Designing a minibinder against a HEPN AbiU2-like domain-containing protein from Alphaproteobacteria

Target sequence: MDNQSTKIAEICECIDHSFGFLVWCDDFARRVDPDDLAFGLARGHELISHATRLHSFLALRKLDDFLSSKTTKADDLVATKLGLDVSEILSGKCFLTSNERQDINKGVAHLTKRLSLDADSEVELKAIVVRSIPIYKRLILELCNLDTSNEAEYWLNKTGKLVQWYNEVLGVAG

Starting binder sequence: SARREFNDMMDGKAEIMYKAIKKIDDPSVSKEEKKEAKQEGFIALIQYIALGLGIETLSEEELAALL

Predicted structure:
């Protein structure tokens, strides 16, 4: 298995994980009234949503490291090392602002304090992910041009489809 | 590979939820069909979360009994 296609798979998984909580756990759940559910399914959602929100935050942080070259750690999954045009992918901006990155780091560090979500946390995550959709589309396109192997095609087609579904669900013009 | 198989399972749950949303949002779909789509989609949501956390996936009946 090619080292490059393994890196592409990791990037695709991070994109998928950054959406997992927001799109499916919160946005789908808002379409469902408690009266439509059997067996009390809605009551477990809040606890599970907290865990998946933290997972989404970790994925966003990994993507920020990848795109911004902010890390010097032994993990060398960095966009510029792959030859990607990071400035074009980001439209000359940062993926996460310094405040957003700091808030994510604080949220991860305080895991033992909070088991429930509040409306402010939900809004911040949604705004980040919505802003990320055009960035993800450009990143996927550049990765498709970088690696035409069957393995890369599998991951990039899969993630491209999910990003399209996420865009449709969130109502964001792409 | 095990990585692709795991992602295929998660993608399957995401597809169920996506199709459910299309039915729920479609004004031509009956109230009964929307209710079934909501139920099926919410079970897929729980299974999606379990897969993402590395938790063993339970059947629809087992998930409903827990929640």
């Amino acid at each position: 298995m090619d080292n490059q296609s393994t890196k592409i798979a990791e990037i695709c998984e991070c994109i998928d994980h950054s959406f997992g909580f927001l799109v499916w756990c919160d946005d789908f759940a808002r379409r469902v009234d408690p009266d439509d559910l059997a067996f009390g399914l809605a009551r477990g959602h809040e606890l599970i949503s907290h865990a998946t929100r933290l997972h989404s935050f970790l994925a966003l942080r990994k993507l920020d490291d990848f795109l911004s070259s902010k890390t010097t750690k032994a993990d060398d999954l960095v966009a510029t090392k792959l030859g990607l045009d990071v400035s074009e992918i980001l439209s000359g901006k940062c993926f996460l602002t310094s405040n957003e990155r700091q808030d994510i780091n604080k949220g991860v560090a305080h895991l033992t304090k909070r088991l429930s979500l509040d409306a402010d946390s939900e809004v911040e995550l949604k705004a980040i992910v919505v802003r990320s959709i055009p960035i993800y589309k450009r990143l996927i396109l550049e990765l498709c041009n970088l690696d035409t192997s069957n393995e890369a095609e599998y991951w990039l087609n899969k993630t491209g489809k999910l990003v399209q579904w996420y865009n449709e669900v969130l109502g964001v013009a792409g | 590979s095990a990585r692709r198989e795991f992602n295929d399972m998660m993608d399957g749950k995401a597809e169920i939820m996506y199709k459910a949303i299309k039915k729920i949002d479609d004004p031509s779909v009956s109230k009964e069909e929307k209710k079934e789509a909501k139920q099926e989609g919410f079970i897929a949501l729980i299974q999606y979360i379990a897969l993402g956390l590395g938790i063993e996936t339970l059947s629809e009946e087992e998930l409903a009994a827990l929640l």

All structures and changes in binding described here are computed predictions, not experimental observations.

Mutant 1. In the binder, Ala14 rests on the target's Trp24, while Gln39 only grazes the stretch from Asp36 to Leu41. What does A14E/Q39H do? Prediction: The pair is computed to be unfavorable, and the starting sequence remains the working design. The model cannot place this mutant reliably, so its contacts are unknown. A charged glutamate may be ill suited to the nonpolar surface around Trp24.

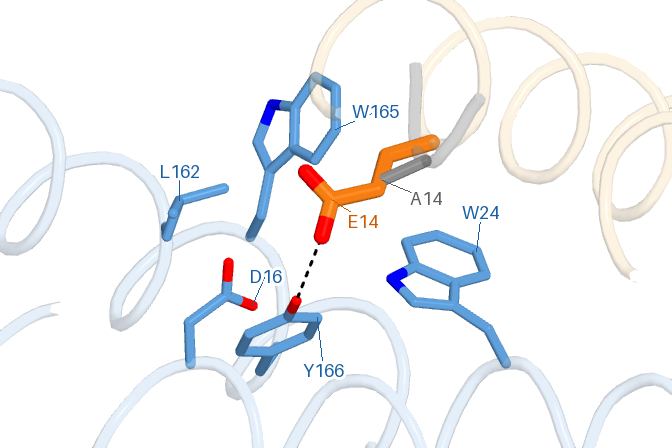
A14E near the target's Asp16, Trp24 and Trp165, with the old side chain gray, the new one orange and target residues blue. The close-ups each come from a single predicted structure, whose polar contacts are dashed; a bond that most other predictions lack is treated as absent in the text.

Mutant 2. Binder Ala20 lies against target Phe28, and Ser59, in a loop, has no lasting contact. How does A20Q/S59G fare? Prediction: It is predicted to bind better and becomes the working design. Gln20 only brushes Phe28, and Gly59 stays clear of the target, so neither explains the gain directly. Elsewhere, binder Asn7 gains a hydrogen bond to His17, and Asp11 a salt bridge to Lys161.

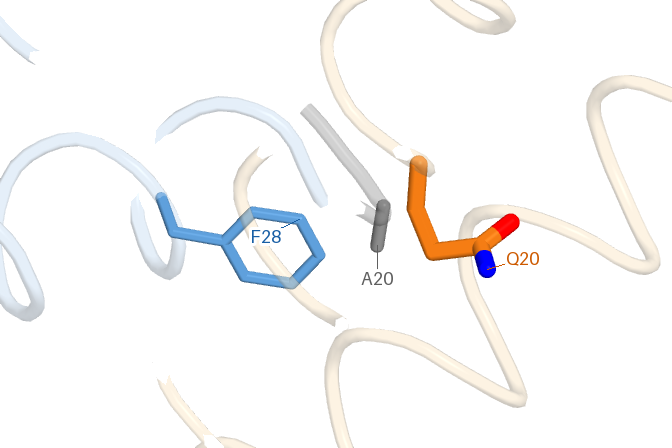
A20Q beside the target's Phe28.

Mutant 3. Binder Asn7 hydrogen-bonds to target Glu13 and His17 and touches Trp155 and Lys158. On the second helix, Gly52 hardly reaches His17 and Phe21, and Glu56 leans on His55. What follows from N7K/G52F/E56Q? Prediction: These swaps are predicted to improve binding, and all enter the working design. Lys7 lies against Glu13 and Trp155, Phe52 meets His17, Phe21 and His55, and Gln56 skims His17. An aromatic ring filling the space beside glycine is a plausible cause, though no swap is tested alone.

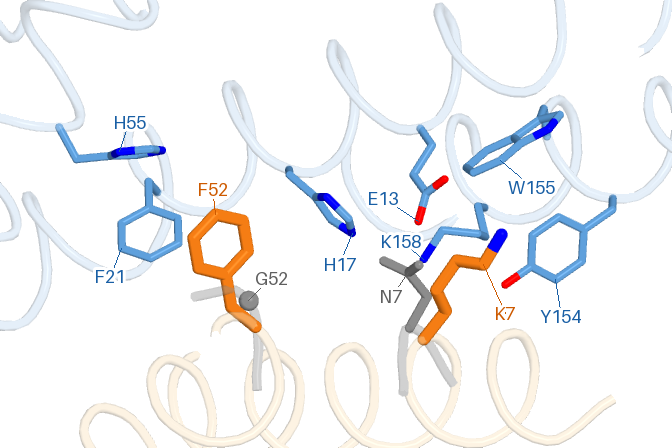
N7K and G52F with the target's Glu13, His17, Phe21, His55 and Trp155.

Mutant 4. Binder Ile46 touches target Ile48, and binder Ile49 touches Phe21. Where does I46A/I49F lead? Prediction: The mutant is predicted to bind worse and is set aside. Phe49 keeps Phe21 and adds Ala51 and Thr52, but Ala46 scarcely reaches Ile48. The lost hydrophobic packing may outweigh the additions, or the ring itself may fit poorly.

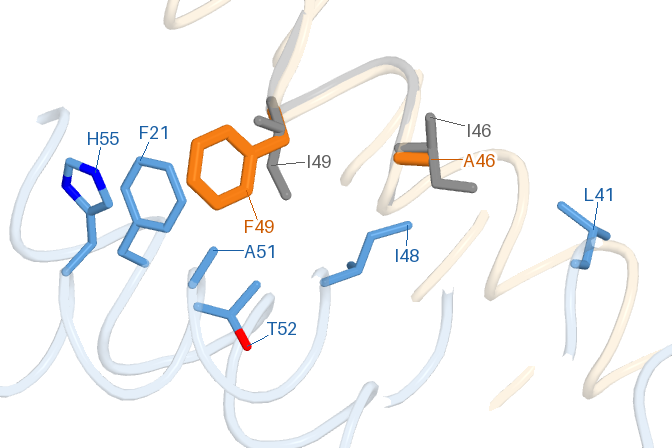
I46A and I49F among the target's Phe21, Ile48, Ala51 and Thr52.

Mutant 5. Binder Ile49 sits against target Phe21, while Lys19 and Gly54 make no steady contact. What about K19H/I49F/G54L? Prediction: This combination is predicted to impair binding and is dropped. His19 and Leu54 remain off the interface, and Phe49 spreads over Phe21, Ala51, Thr52 and His55. The contacts do not explain the loss, but both mutants carrying Phe49 fall short, hinting that the site prefers less bulk.

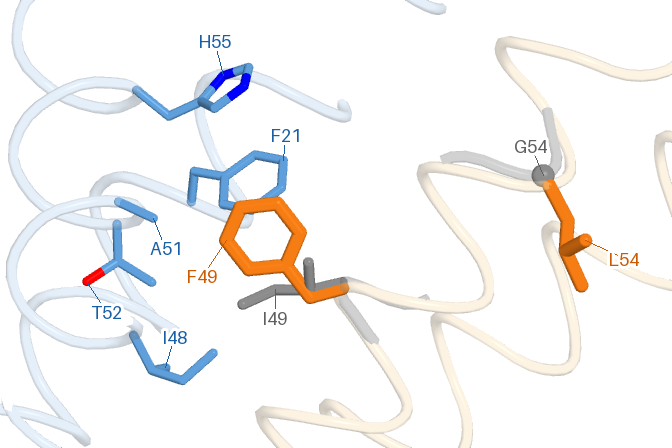
I49F and G54L, shown with the target's Phe21, Ala51, Thr52 and His55.

Mutant 6. Binder Lys7 touches target Glu13 and Trp155. Asp11 forms salt bridges with Lys158 and Lys161 but lies near the like-charged Asp16, and Leu45 nestles among Cys25, Ala29 and Ile48. What is the effect of K7V/D11P/L45K? Prediction: It is predicted to be very harmful and is discarded. No trustworthy complex emerges. Proline may disrupt the first helix while removing salt bridges, and Lys45 would put a charge in a hydrophobic patch.

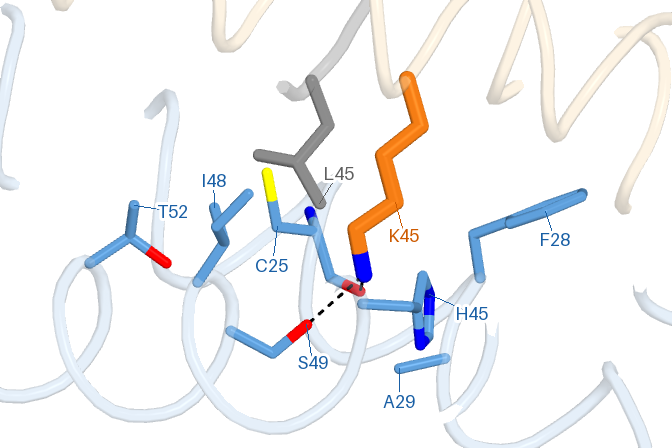
L45K with the target's Cys25, Phe28, Ala29 and Ile48.

Mutant 7. Binder Tyr48 covers target Gly20, Phe21 and Cys25, and Phe52 contacts His17, Phe21 and His55. How does Y48E/F52A compare? Prediction: It is predicted to bind far worse, so the working design stands. The binder's position is uncertain, but removing both rings probably strips away much of the packing around Phe21.

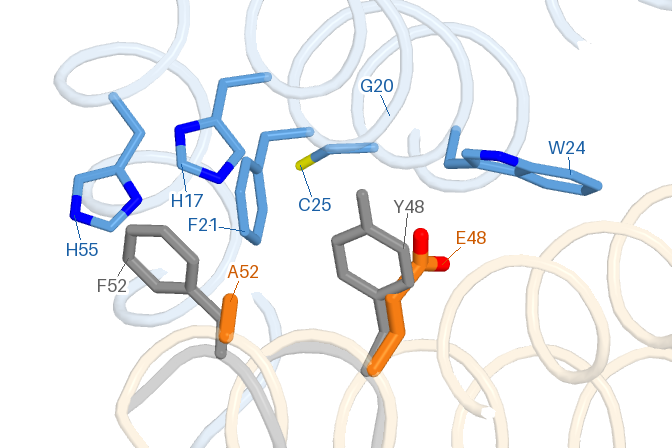
Y48E and F52A facing the target's His17, Gly20, Phe21, Cys25 and His55.

Mutant 8. Binder Lys7 rests on target Glu13 and Trp155, and Asp8 hydrogen-bonds to Tyr154. What comes of K7T/D8Y? Prediction: The swaps are computed to be unfavorable and are not kept. Thr7 hydrogen-bonds to Glu13 but loses Trp155, while Tyr8 trades the hydrogen bond for packing on Tyr154. Each removes a charge near oppositely charged target residues, which may account for the decline.

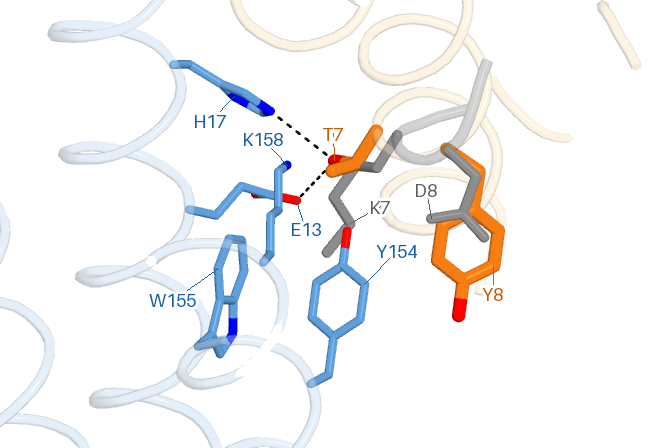
K7T and D8Y near the target's Glu13, Tyr154, Trp155 and Lys158.

Mutant 9. Binder Asp25 forms a salt bridge with target Arg31 and touches Val172, while Phe42 sits among Leu37, His45 and Ile48. What happens with D25N/F42Y? Prediction: The pair is predicted to impair binding severely and is rejected. Asn25 holds Arg31 by a hydrogen bond alone. Tyr42 adds Val32 and Leu41 but brings a hydroxyl into largely nonpolar surroundings. Either that or the lost salt bridge could be responsible.

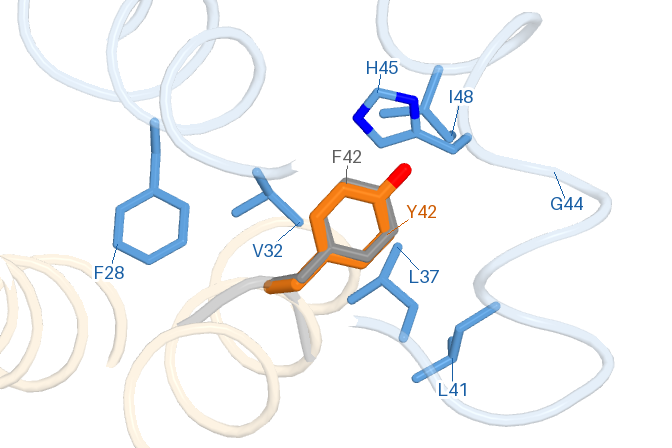
F42Y among the target's Val32, Leu37, Leu41, His45 and Ile48.

Mutant 10. Along the binder's second helix, Phe42 touches target Leu37, His45 and Ile48; Leu45 touches Cys25, Ala29 and Ile48; and Ile49 touches Phe21. What does F42L/L45N/I49L bring? Prediction: This mutant is predicted to bind much worse and goes no further. The model finds no dependable arrangement. Polar asparagine in the middle of a hydrophobic face is one suspect, and the missing ring at 42 is another.

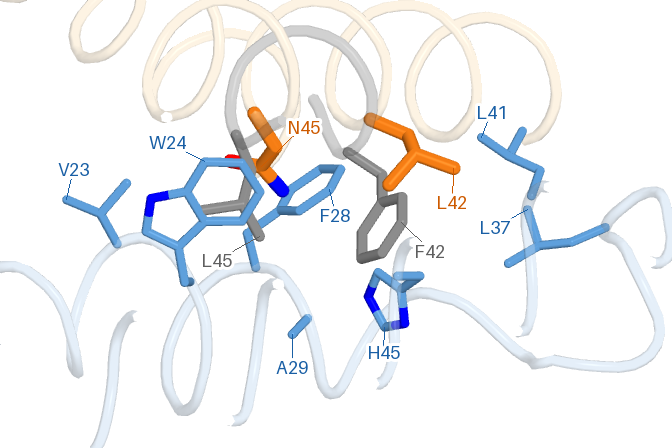
F42L and L45N with the target's Phe28, Ala29, Leu37 and His45.

Mutant 11. Binder Gln39 hydrogen-bonds to the backbone of target Ala38 and touches Leu41, and Phe42 lies against Leu37, His45 and Ile48. How does Q39D/F42I turn out? Prediction: It is computed to be strongly unfavorable, leaving the working design unchanged. Asp39 preserves the glutamine's contacts, whereas Ile42 gains Phe28 and Val32 but loses Ile48. Every replacement of Phe42 has come with a large predicted loss, suggesting a close fit for its ring, although other swaps were always present.

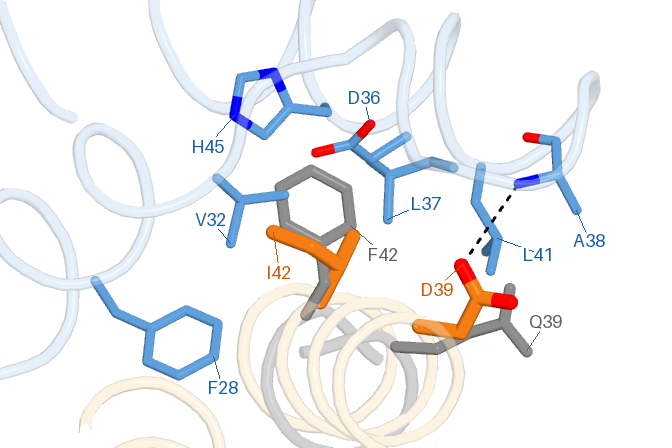
Q39D and F42I beside the target's Phe28, Val32, Leu37, Ala38, Leu41 and His45.

Mutant 12. Binder Ala14 touches target Trp24, and Lys22 has no regular partner. What results from A14Y/K22H? Prediction: The swaps are predicted to be very harmful and are abandoned. Tyr14 contacts Gly20, Trp24 and Leu162 and hydrogen-bonds to the Gly20 backbone, while His22 grazes Glu168 and Val169. Binder Met17 loses Trp24 and Asp8 loses its bond to Tyr154, so the large ring may be displacing the helix.

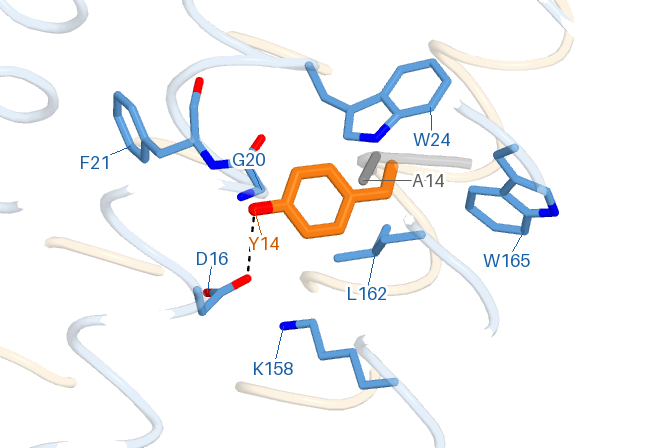
A14Y with the target's Gly20, Trp24 and Leu162.

Mutant 13. Binder Ala14 still rests on target Trp24, and Ile55 lightly brushes Glu13 and His17. What does A14I/I55V do? Prediction: It is predicted to improve binding and becomes the working design. Ile14 reaches Trp24, Leu162 and Trp165, while Val55 remains peripheral. Binder Lys7 gains a salt bridge to Asp16, and Asp8 exchanges its Tyr154 bond for a salt bridge to Lys158. Isoleucine probably fills the hydrophobic pocket without the charge of glutamate or the bulk of tyrosine.

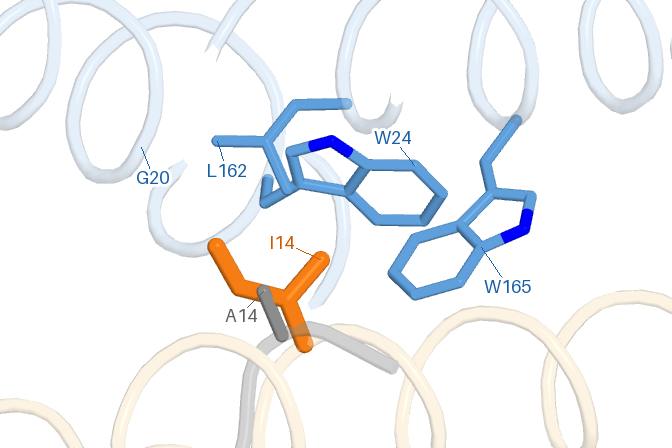
A14I among the target's Trp24, Leu162 and Trp165.

Mutant 14. Binder Ile14 contacts target Trp24, Leu162 and Trp165, and Tyr48 spans Gly20, Phe21 and Cys25. How does I14F/Y48V fare? Prediction: It is predicted to bind far worse and is not adopted. Phe14 leaves the pocket for Gly20 and Cys25, Val48 retains only Phe21, and binder Met17 again loses Trp24. A ring seems too large at 14, and valine too small at 48.

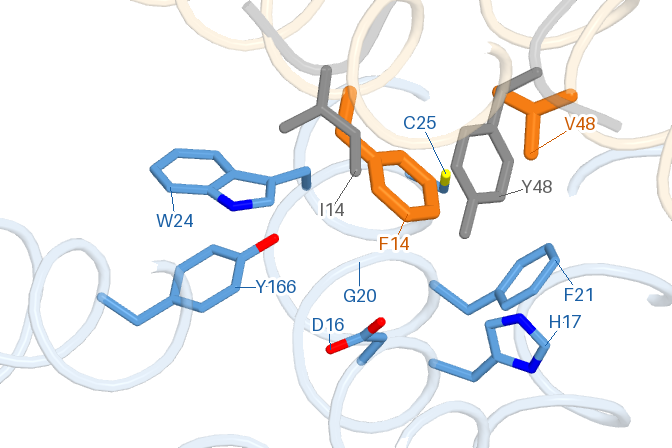
I14F and Y48V near the target's Gly20, Phe21, Trp24 and Cys25.

Mutant 15. Binder Arg3 forms a salt bridge with target Glu13, and Glu15 lies on Trp165. What follows from R3M/E15R? Prediction: The pair is computed to be highly unfavorable, and the working design stays. Met3 makes no stable contact and Arg15 hardly meets Trp165. Binder Lys7 also loses Asp16, and Ile14 loses Leu162, suggesting that the first helix is less well anchored.

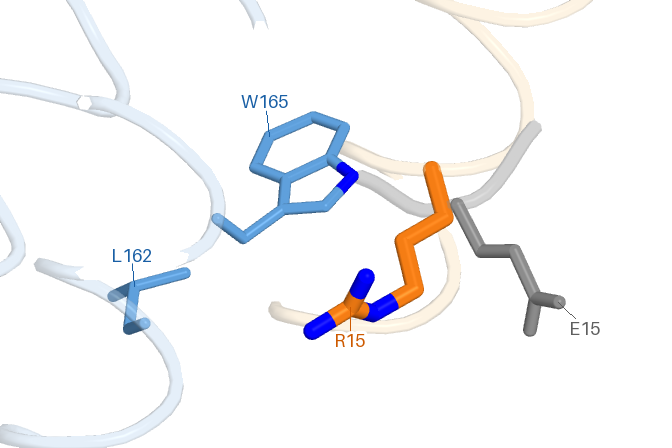
E15R beside the target's Leu162 and Trp165.

Mutant 16. Binder Ile24 touches target Phe28, Lys35 touches Asp36, and Tyr48 covers Gly20, Phe21 and Cys25. What about I24M/K35P/Y48W? Prediction: These swaps are predicted to impair binding and are left out. Met24 adds Arg31 and Trp48 adds His17, but Pro35 nearly loses Asp36. Removing a positive charge beside that aspartate may be costly, or tryptophan may crowd its site.

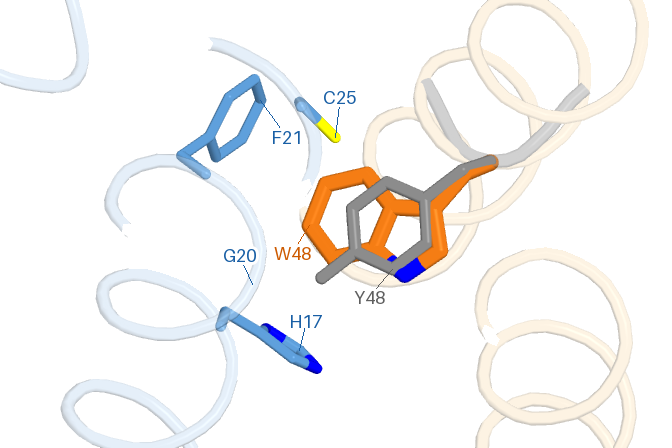
Y48W against the target's His17, Gly20, Phe21 and Cys25.

The best design overall is mutant 13, carrying N7K/A14I/A20Q/G52F/I55V/E56Q/S59G. It is predicted to bind far better than the starting design, with a confidently modelled interface.

Final binder sequence: SARREFKDMMDGKIEIMYKQIKKIDDPSVSKEEKKEAKQEGFIALIQYIALFLGVQTLGEEELAALL

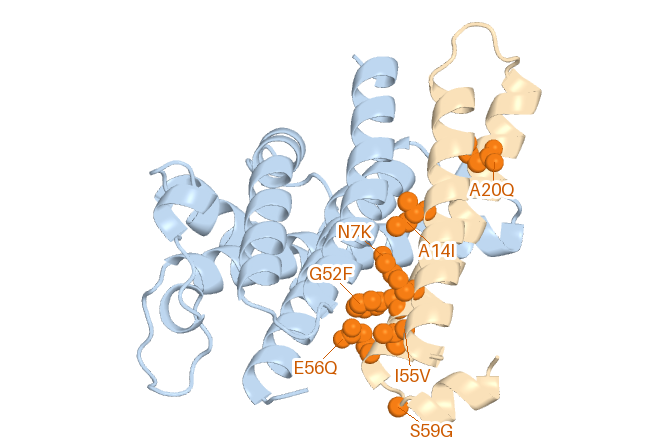
The whole final complex, with the target pale blue, the binder pale orange and side chains that differ from the start as orange spheres.

The predictions favor a closely fitted hydrophobic center, though the preferences of single positions are inferred from combined swaps. On the binder's first helix, position 14 suits a medium-sized aliphatic side chain such as isoleucine, set among target Trp24, Leu162 and Trp165. Binder Met17, Tyr18 and Ile21 also surround Trp24 but were never varied. On the second helix, the predictions favor phenylalanine at 42, leucine at 45 and isoleucine at 46 and 49, with Tyr48 and Phe52 against the target's Phe21.

Around this center, they favor complementary charges: binder Arg3 and Lys7 for target Glu13 and Asp16, Asp8 and Asp11 for Lys158, Asp25 for Arg31, and Lys35 and Lys38 near Asp36. They disfavor rings or charge at 14, polar side chains at 45, shrinking the aromatics at 42, 48 and 52, and combinations that remove these charges or put proline in a helix. A larger side chain that touches more of the target is often not predicted to bind better.